Mutating a nanobody against Protein C10 from Lygus hesperus

The target, Protein C10 from Lygus hesperus: MMSDPSIFTPETARAALNAILEALEQEDNAVKINEAKVGAGNDMLKVMQYVFPLIVQVEMDVIKKFGFTDTREGIIQFTQLIVSLEKEDDIVADLHSQVRGYYLPPVTISNDMGL

The starting nanobody, numbered sequentially along the chain, as is the target: QVQLVESGGGSVQAGGSLRLSCAASGQVSSLYVMGWFRQAPGKEREGVAALFIRSGKTYYADSVKGRFTVSLDNAKNTVYLQMNSLKPEDTALYYCAADDARFNIIISDDWLQYWGQGTQVTVSA

In silico complex, binder last:
Amino acid sequence: MMSDPSIFTPETARAALNAILEALEQEDNAVKINEAKVGAGNDMLKVMQYVFPLIVQVEMDVIKKFGFTDTREGIIQFTQLIVSLEKEDDIVADLHSQVRGYYLPPVTISNDMGL
Amino acid sequence: QVQLVESGGGSVQAGGSLRLSCAASGQVSSLYVMGWFRQAPGKEREGVAALFIRSGKTYYADSVKGRFTVSLDNAKNTVYLQMNSLKPEDTALYYCAADDARFNIIISDDWLQYWGQGTQVTVSA
Repeated sequence: MMSDPSIFTPETARAALNAILEALEQEDNAVKINEAKVGAGNDMLKVMQYVFPLIVQVEMDVIKKFGFTDTREGIIQFTQLIVSLEKEDDIVADLHSQVRGYYLPPVTISNDMGL
Repeated sequence: QVQLVESGGGSVQAGGSLRLSCAASGQVSSLYVMGWFRQAPGKEREGVAALFIRSGKTYYADSVKGRFTVSLDNAKNTVYLQMNSLKPEDTALYYCAADDARFNIIISDDWLQYWGQGTQVTVSA
């Protein structure tokens, strides 16, 4: 069955982003992500290497339910659509900002990481 | 497509310096991140330094901060890794890597699309 991202609406984007946030808060995911963050500390390359894949895997598992492949290409396509919709929908922008917040450690880090 | 070619590896005594180069060619205008990884025998490949092309922001592994500097020559599409105060534990095969996915923030073997062949750095006591 072919996924058609052209029907991806702000309403669907909001649902997907909320589902991602709910999945990230699930105990099993939250524990694994926190353990990786503790292990990486403030070494941003280790965060990118060990923490980010855990978060992206959660996103991939969720977006599969919204018609995207659970692959590198699928998450890139999903993210490109979300960024496009942010410009038109303040709620999408706010939800995506919350998802991006999972990628940031507790200390101040530059927002130039493309989040 | 993008091709990455590393150069500048070699053997040096502890305390010495080396400069690695990574020349990018092909569809380089779409690249958003370039970086350096290294792998010592029997160890997992690890990130050394990264440069985000649009922002100019750089990041370093804690083990190399203050000793290594990553930089970009946009005119030559070449990323450099200046390695100073080298230690025997810096001995590894060093790889240049890059990605053109605009929103890809994962710097790992599984996600970076373009890789060089690797250049050996050997630091003797």

All structures here are computed, and so is every judgment of whether a mutation strengthens, weakens or maintains binding; nothing is measured.

The first variant carries Y59F and D99E in the nanobody and is predicted to be strongly deleterious relative to the starting design, its parent. In the parent, Y59 of CDR2 rests against the target's M44, L45 and M48, while D99 of CDR3 forms a salt bridge with target R72. Losing a hydroxyl and lengthening an acid are conservative changes, yet the complex cannot be modelled reliably. One or both sites may depend on exact geometry.

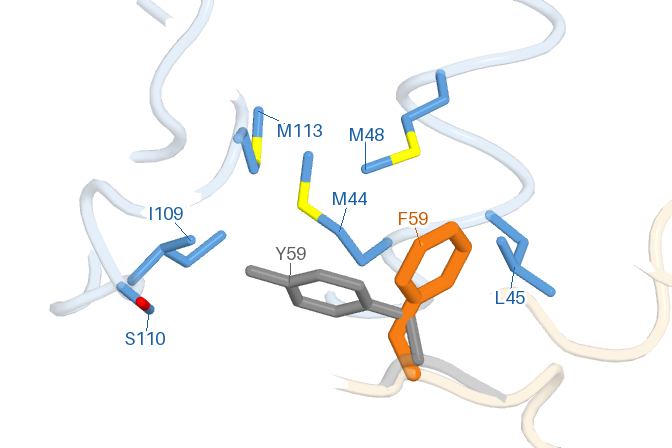
Y59F laid onto the parent's pose near target M44, L45 and M48, with the old side chain gray, the new one orange and target residues blue. Here and below, any dashes link polar atoms that lie close in one sampled model; the text follows the consensus of the predictions, so the two can differ.

A101I with F103Y, both in CDR3, is predicted to impair binding severely. The parent's small A101 touches target I76, and its F103 lies against target T79, Q80 and V83. Isoleucine adds branched bulk and tyrosine adds a polar group, either of which could disturb a close fit. With no dependable structure for the variant, this remains an inference.

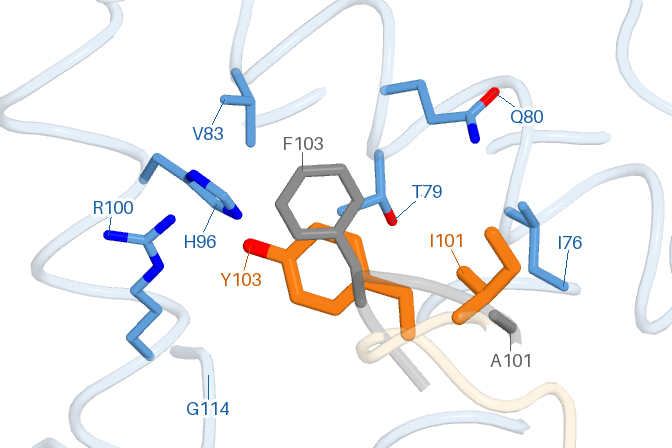
A101I and F103Y on the parent's pose, with target I76, T79, Q80 and V83.

Pairing F103S with I106F is predicted to be highly damaging. In the parent, I106 of CDR3 sits on a nonpolar helical patch made of target F52, P53 and V56. The variant yields no trustworthy pose. Serine gives up the ring at 103, and a rigid phenyl group may fit poorly where isoleucine was.

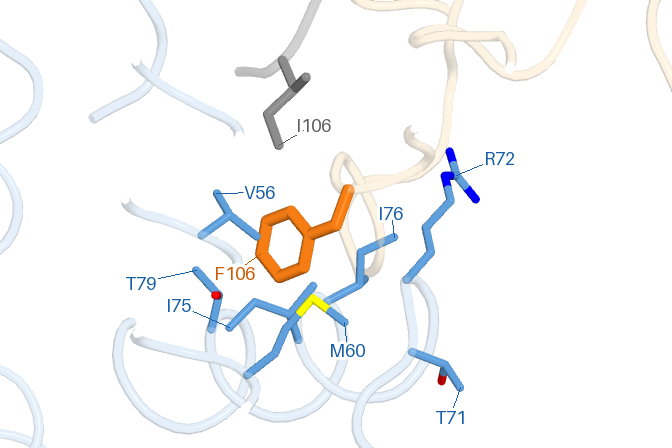
I106F on the parent's pose, with target V56, M60, R72 and I75.

S55P and I106T together are predicted to be very deleterious, and the model cannot place the nanobody with confidence. S55 of CDR2 ordinarily touches target D112, and proline would constrain the backbone there. Threonine keeps the branching of I106 but is smaller and brings a hydroxyl to the nonpolar patch, where it may lack a hydrogen-bond partner.

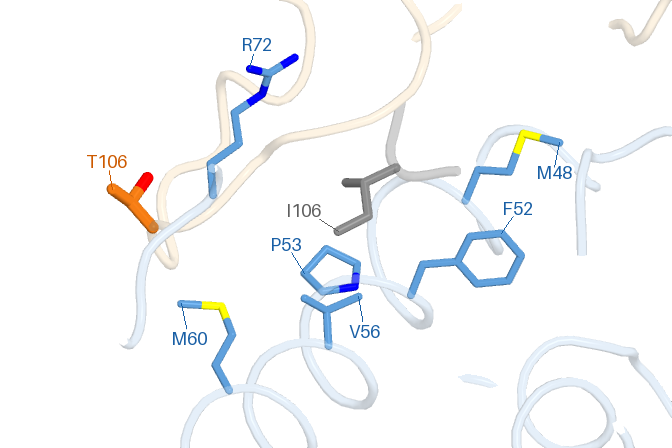
I106T on the parent's pose, with target F52, P53 and V56.

The combination of A50V and I106R is predicted to impair binding greatly. The parent's A50, in CDR2, only grazes target L45, so valine's effect is hard to anticipate. Arginine at 106 offers a likelier explanation, since burying a charge against target F52 and V56 is costly, but no reliable pose is available to check it.

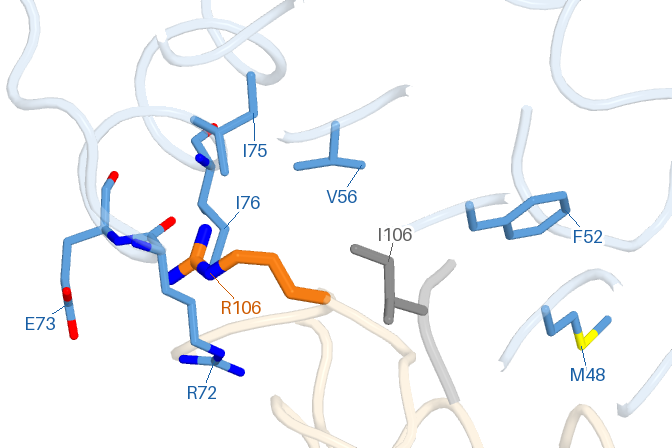
I106R on the parent's pose, with target M48, F52, V56 and R72.

With W111D as its partner, I106R is again predicted to be severely damaging. The parent's W111, in CDR3, lies against target V56, M60, R72 and I75 and makes a backbone hydrogen bond with R72. The variant has no credible bound structure. Replacing two hydrophobic residues with charged ones probably removes much of the surface that holds this loop on the target.

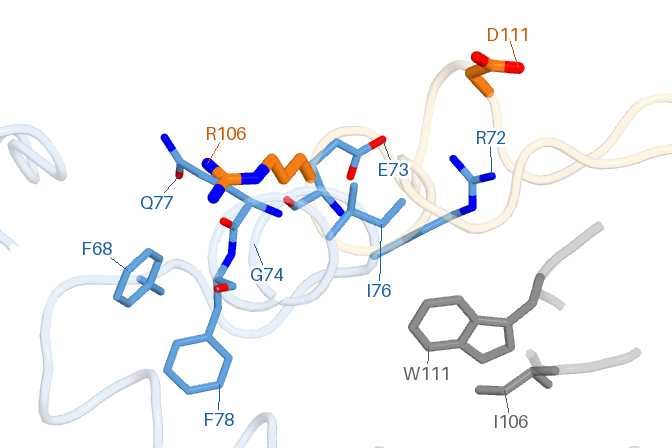
I106R and W111D on the parent's pose, with target F68, R72, E73 and I76.

K57R with I107A is predicted to be strongly deleterious. In the parent, K57 of CDR2 hydrogen-bonds to target S110 and also touches D112, while I107 of CDR3 leans on target M48. Arginine preserves the charge but changes the hydrogen-bonding geometry, and alanine may be too short to reach the methionine. No convincing pose emerges to show which matters more.

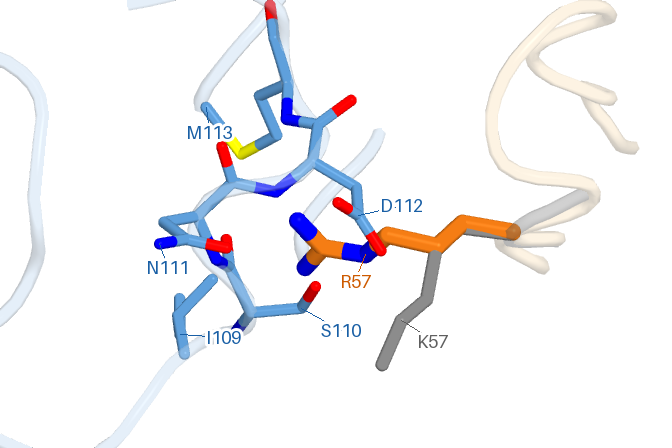
K57R on the parent's pose, with target S110, N111 and D112.

For D99E combined with I106V, the mutations are predicted to impair binding heavily, again leaving the complex uncertain. One adds a carbon to the acid that pairs with target R72, and the other removes a carbon from the side chain on target F52, P53 and V56. Both variants containing D99E fare badly, which suggests that the acid's length matters, although neither tests it alone.

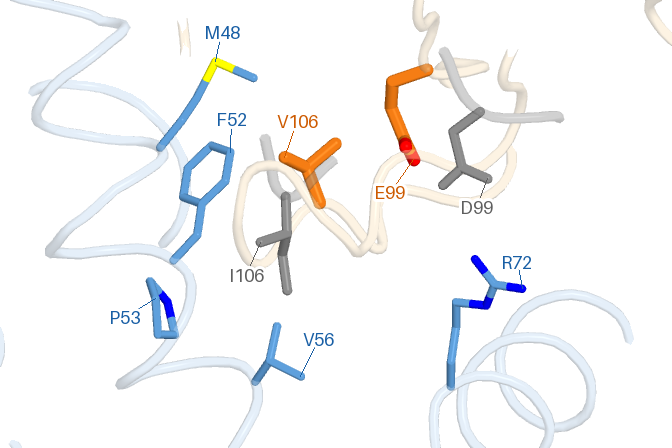
I106V and D99E, with target F52, P53, V56 and R72.

I105Y with Q113K, both in CDR3, is predicted to be beneficial. I105 touches target F52, Y103 and L115; the tyrosine keeps F52 and L115 and exchanges Y103 for M113. Its broad ring plausibly suits these aromatic and aliphatic neighbors. Nanobody Q113 only brushes target R72, whereas K113 lies against it, presumably through its hydrocarbon stem, since the charges repel. Target L45 also gains contact with nanobody I107 and loses it with Y59. Neither mutation can take sole credit, and both are carried forward in the new parent.

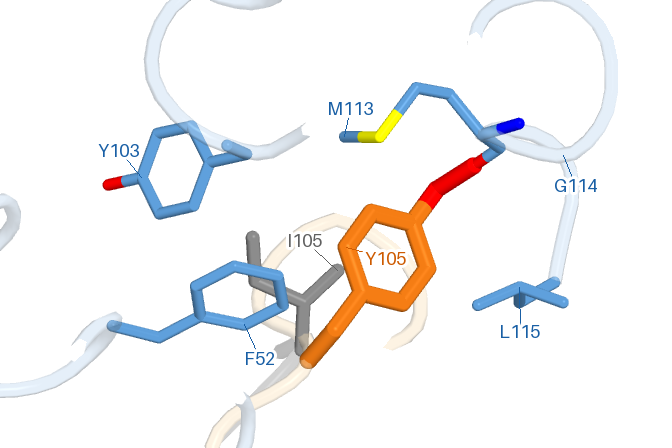
I105Y, with target F52, Y103, M113 and L115.

On this parent, F103H with S108F is predicted to be deleterious, and the nanobody shifts on the target. Residue 103 leaves target T79, Q80 and V83 for V56 and I75. S108 of CDR3 scarcely reaches target Q49 and P53, while F108 meets L45 and M48 and forms a backbone-to-backbone hydrogen bond with M48. Nanobody N104 gains contacts with target H96 and R100, but I106 loses target F52 and P53, and framework residue D62 loses its packing against target D43. The new contacts apparently do not repay those losses, and the parent stays.

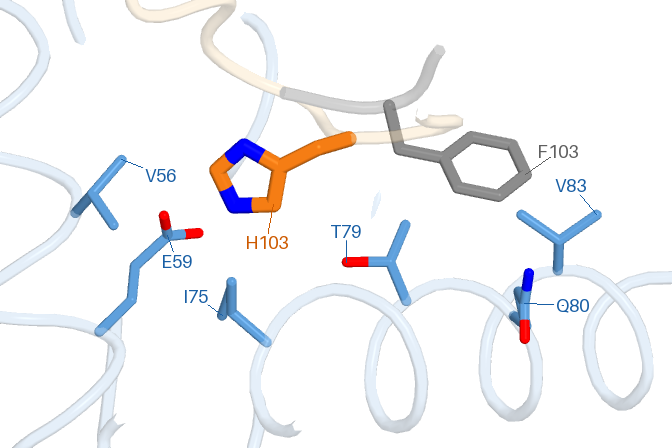
F103H, with target V56, I75, T79, Q80 and V83.

Y59K together with W111F is predicted to be very damaging. Lysine puts a charge where the parent's Y59 covers target M44 and M48. Phenylalanine remains aromatic but is smaller than W111 and may not span the surface from target V56 to I75. These are chemical guesses, as the variant cannot be positioned reliably.

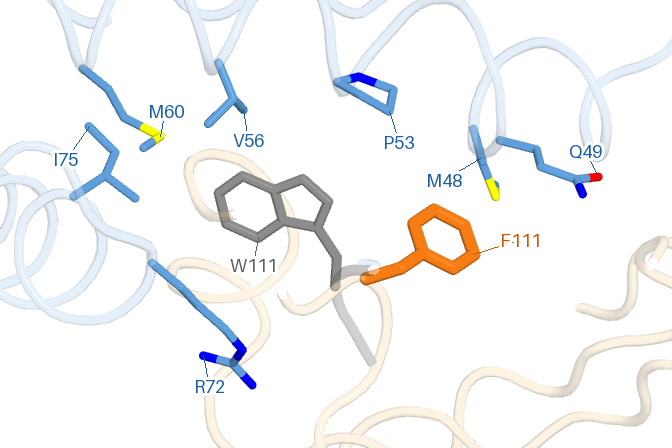
W111F on the parent's pose, with target V56, M60, R72 and I75.

F52I and W111E are predicted to impair binding drastically, with no well-defined complex. The nanobody's own F52, in CDR2, normally contacts target M48, and isoleucine gives up a ring of the sort that methionine sulfur often favors. Glutamate at 111 might attract target R72, but cannot supply tryptophan's large nonpolar face. All three substitutions of W111 accompany large predicted losses, consistent with a need for the full indole.

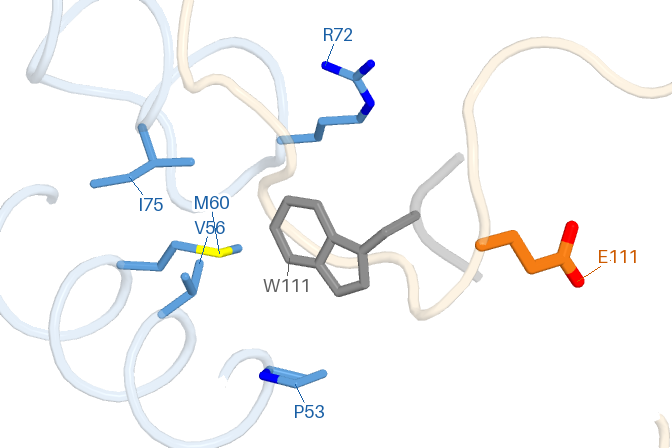
W111E on the parent's pose, with target V56, M60, R72 and I75.

A variant bearing Y59I and A101K is predicted to be highly deleterious. Isoleucine is hydrophobic but lacks the flat ring that Y59 presents to target M44 and M48. Lysine replaces the methyl group beside target I76 with a long, charged chain. The pose is too uncertain to interpret, though this result and the earlier A101I variant both fit the idea that position 101 has little spare room.

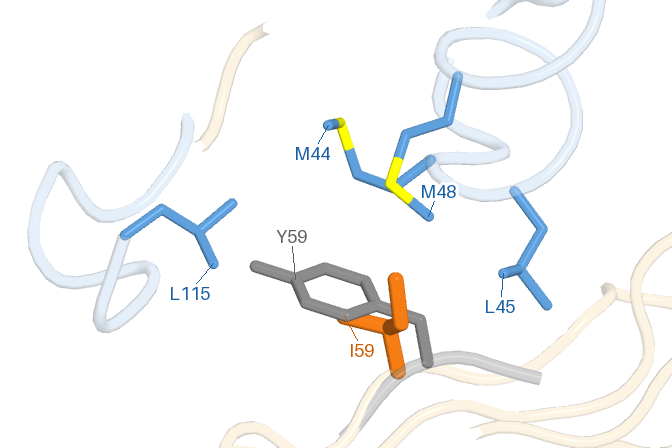
Y59I, with target M44, L45 and M48.

Y32V with S108E is predicted to be severely damaging. Y32 of CDR1 has no persistent contact with the target, and S108 only skims target Q49 and P53, so the parent's contacts do not explain the result, and the variant gives no reliable pose. Y32 might support the nanobody's loops, or a charge at 108 might be poorly accommodated.

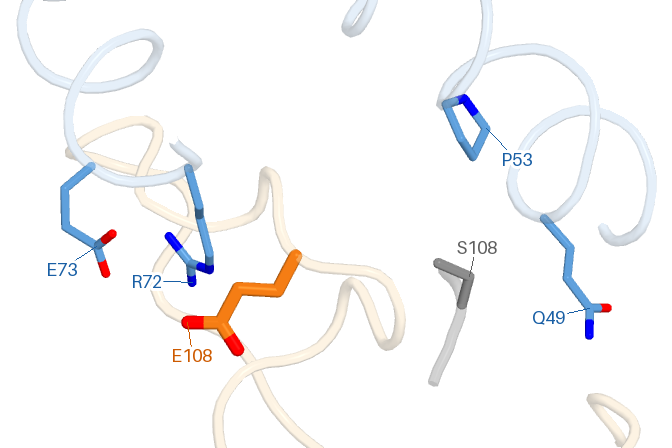
S108E on the parent's pose, with target Q49, P53 and R72.

N104Y combined with Y105D is predicted to impair binding greatly. The parent's N104 has no lasting target contact, while Y104 reaches target F52, T79, H96, R100 and Y103 and hydrogen-bonds to H96. Next door, aspartate loses the hold of Y105 on target F52, M113 and L115, and merely grazes M48 and L104. Nanobody I106 also loses target P53, and I107 loses a backbone hydrogen bond with target M48. A well-connected new ring evidently need not rescue a loop whose other contacts loosen, perhaps here because of the acid in nonpolar surroundings.

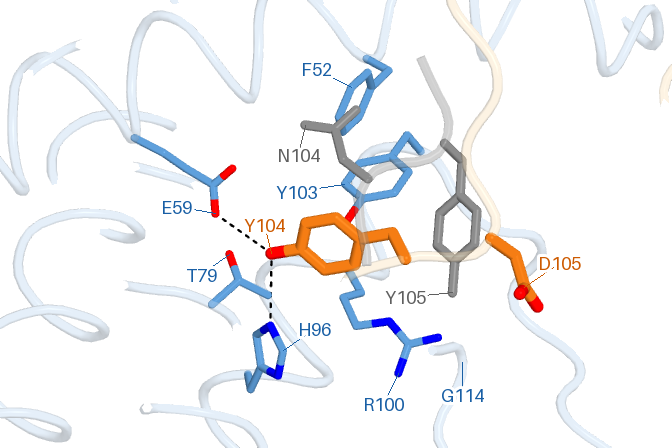
N104Y and Y105D, with target F52, T79, H96, R100 and Y103.

The pair F103D and S108G is predicted to be strongly deleterious, and its placement on the target is unresolved. Aspartate removes the ring lying on target T79, Q80 and V83 and introduces a charge. Glycine sacrifices little direct contact at 108, but could make CDR3 more flexible and so costlier to order on binding.

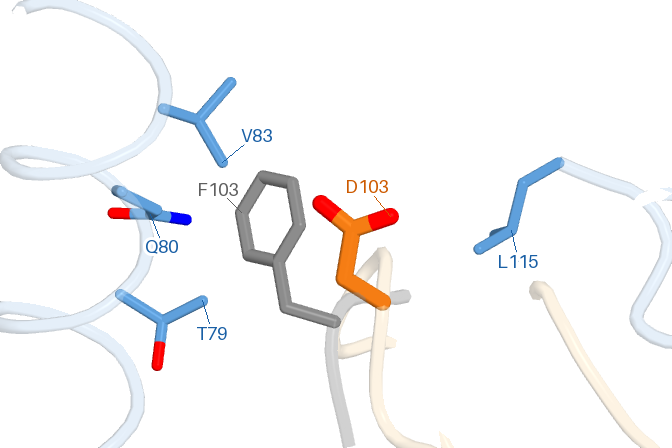
F103D on the parent's pose, with target T79, Q80 and V83.

F103Y with I106Y is predicted to be damaging, though less so than the earlier variant containing F103Y is to its own parent. The tyrosine at 103 still touches target T79, Q80 and V83. The one at 106 retains target F52 and V56 but loses P53, and nanobody I107 loses its backbone hydrogen bond with target M48. Framework R45 gains a backbone hydrogen bond with target Q49, and Y105 reaches target T79. Even so, a ring at 106 may seat the loop less well than isoleucine does.

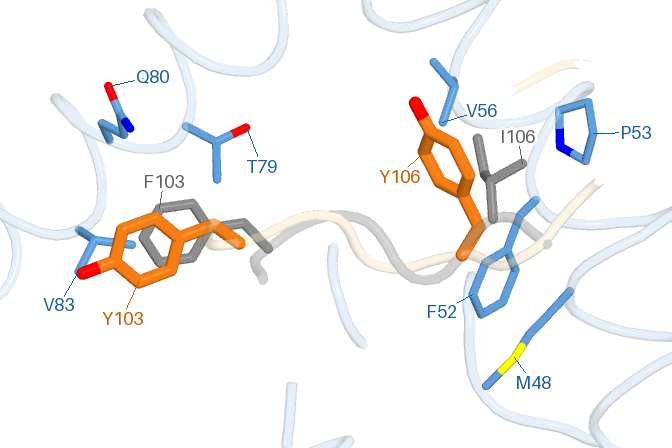
I106Y and F103Y, with target F52, P53, V56, T79, Q80 and V83.

I107F with S108F is predicted to be advantageous, and both mutations are kept. The pose shifts, and F107 only brushes target L45 and M48, giving up the closer packing and backbone hydrogen bond of I107. In place of the marginal S108, F108 spreads across target M48, Q49, F52, P53 and V56, a mostly nonpolar helical face well suited to a phenyl ring. Nanobody I106 cedes P53 and V56 and gains target Y103, and F103 loses target Q80. Nanobody Y59 regains target L45, and R45 forms a backbone hydrogen bond with target Q49. F108 looks central, but the same mutation is predicted to be deleterious alongside F103H, so the credit belongs to the pair.

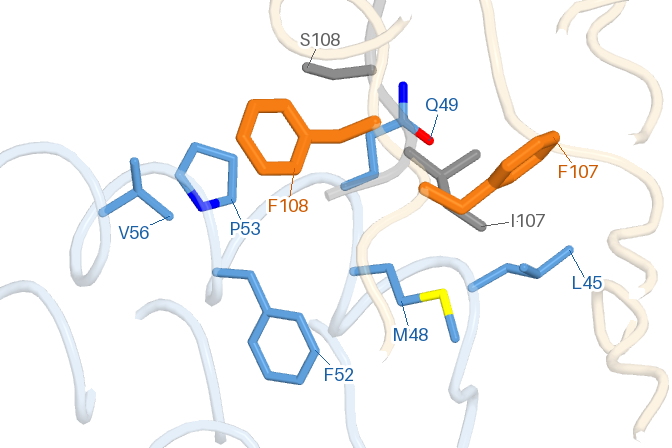
S108F and I107F, with target L45, M48, Q49, F52, P53 and V56.

This variant is the best design overall. It carries I105Y, I107F, S108F and Q113K, has a confidently modelled interface, and is predicted to bind far better than the starting nanobody.

Its sequence is: QVQLVESGGGSVQAGGSLRLSCAASGQVSSLYVMGWFRQAPGKEREGVAALFIRSGKTYYADSVKGRFTVSLDNAKNTVYLQMNSLKPEDTALYYCAADDARFNYIFFDDWLKYWGQGTQVTVSA

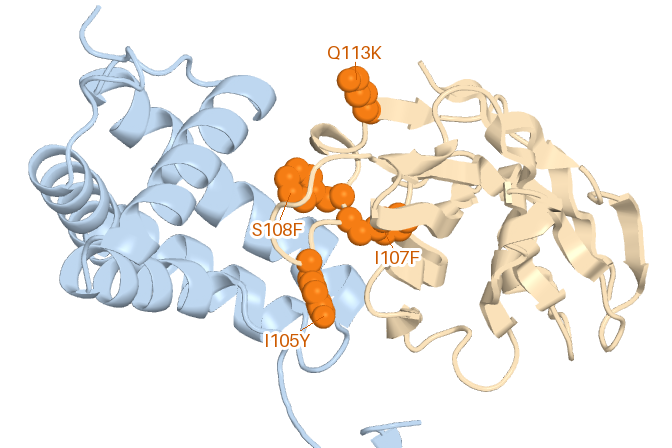
The whole final complex, with the target pale blue, the nanobody pale orange and side chains that differ from the start as orange spheres.

The predictions favor a binder that covers this target's nonpolar helical surfaces with hydrophobic, often aromatic, side chains. In the best design, nanobody F52 and Y59 cover the target's M44, L45 and M48 region, F108 lies along the helix from M48 to V56, and I106 meets target F52 and Y103. W111 bridges target V56, R72, I75 and I76, while F103 rests on I75 and T79, and a small A101 fits against I76. Y105 and F107 each arrive in a beneficial pair, but neither is prominent in the final interface.

The favored polar contacts are salt bridges from nanobody D99 and D100 to target R72, and backbone hydrogen bonds linking framework R45 and G47 to target Q49, D62 to target D43, and W111 to target R72. Like charges remain close at nanobody D62 and target D43, and at nanobody K113 and target R72, with no evidence that this helps.

The predictions disfavor charged residues on the nonpolar patches, at nanobody positions 59, 101, 103, 105, 106, 108 and 111. They also argue against shrinking W111, lengthening D99, or replacing Y59, F103 or I106, even conservatively. Because every variant changes two residues, these preferences are inferred from combinations rather than established one position at a time.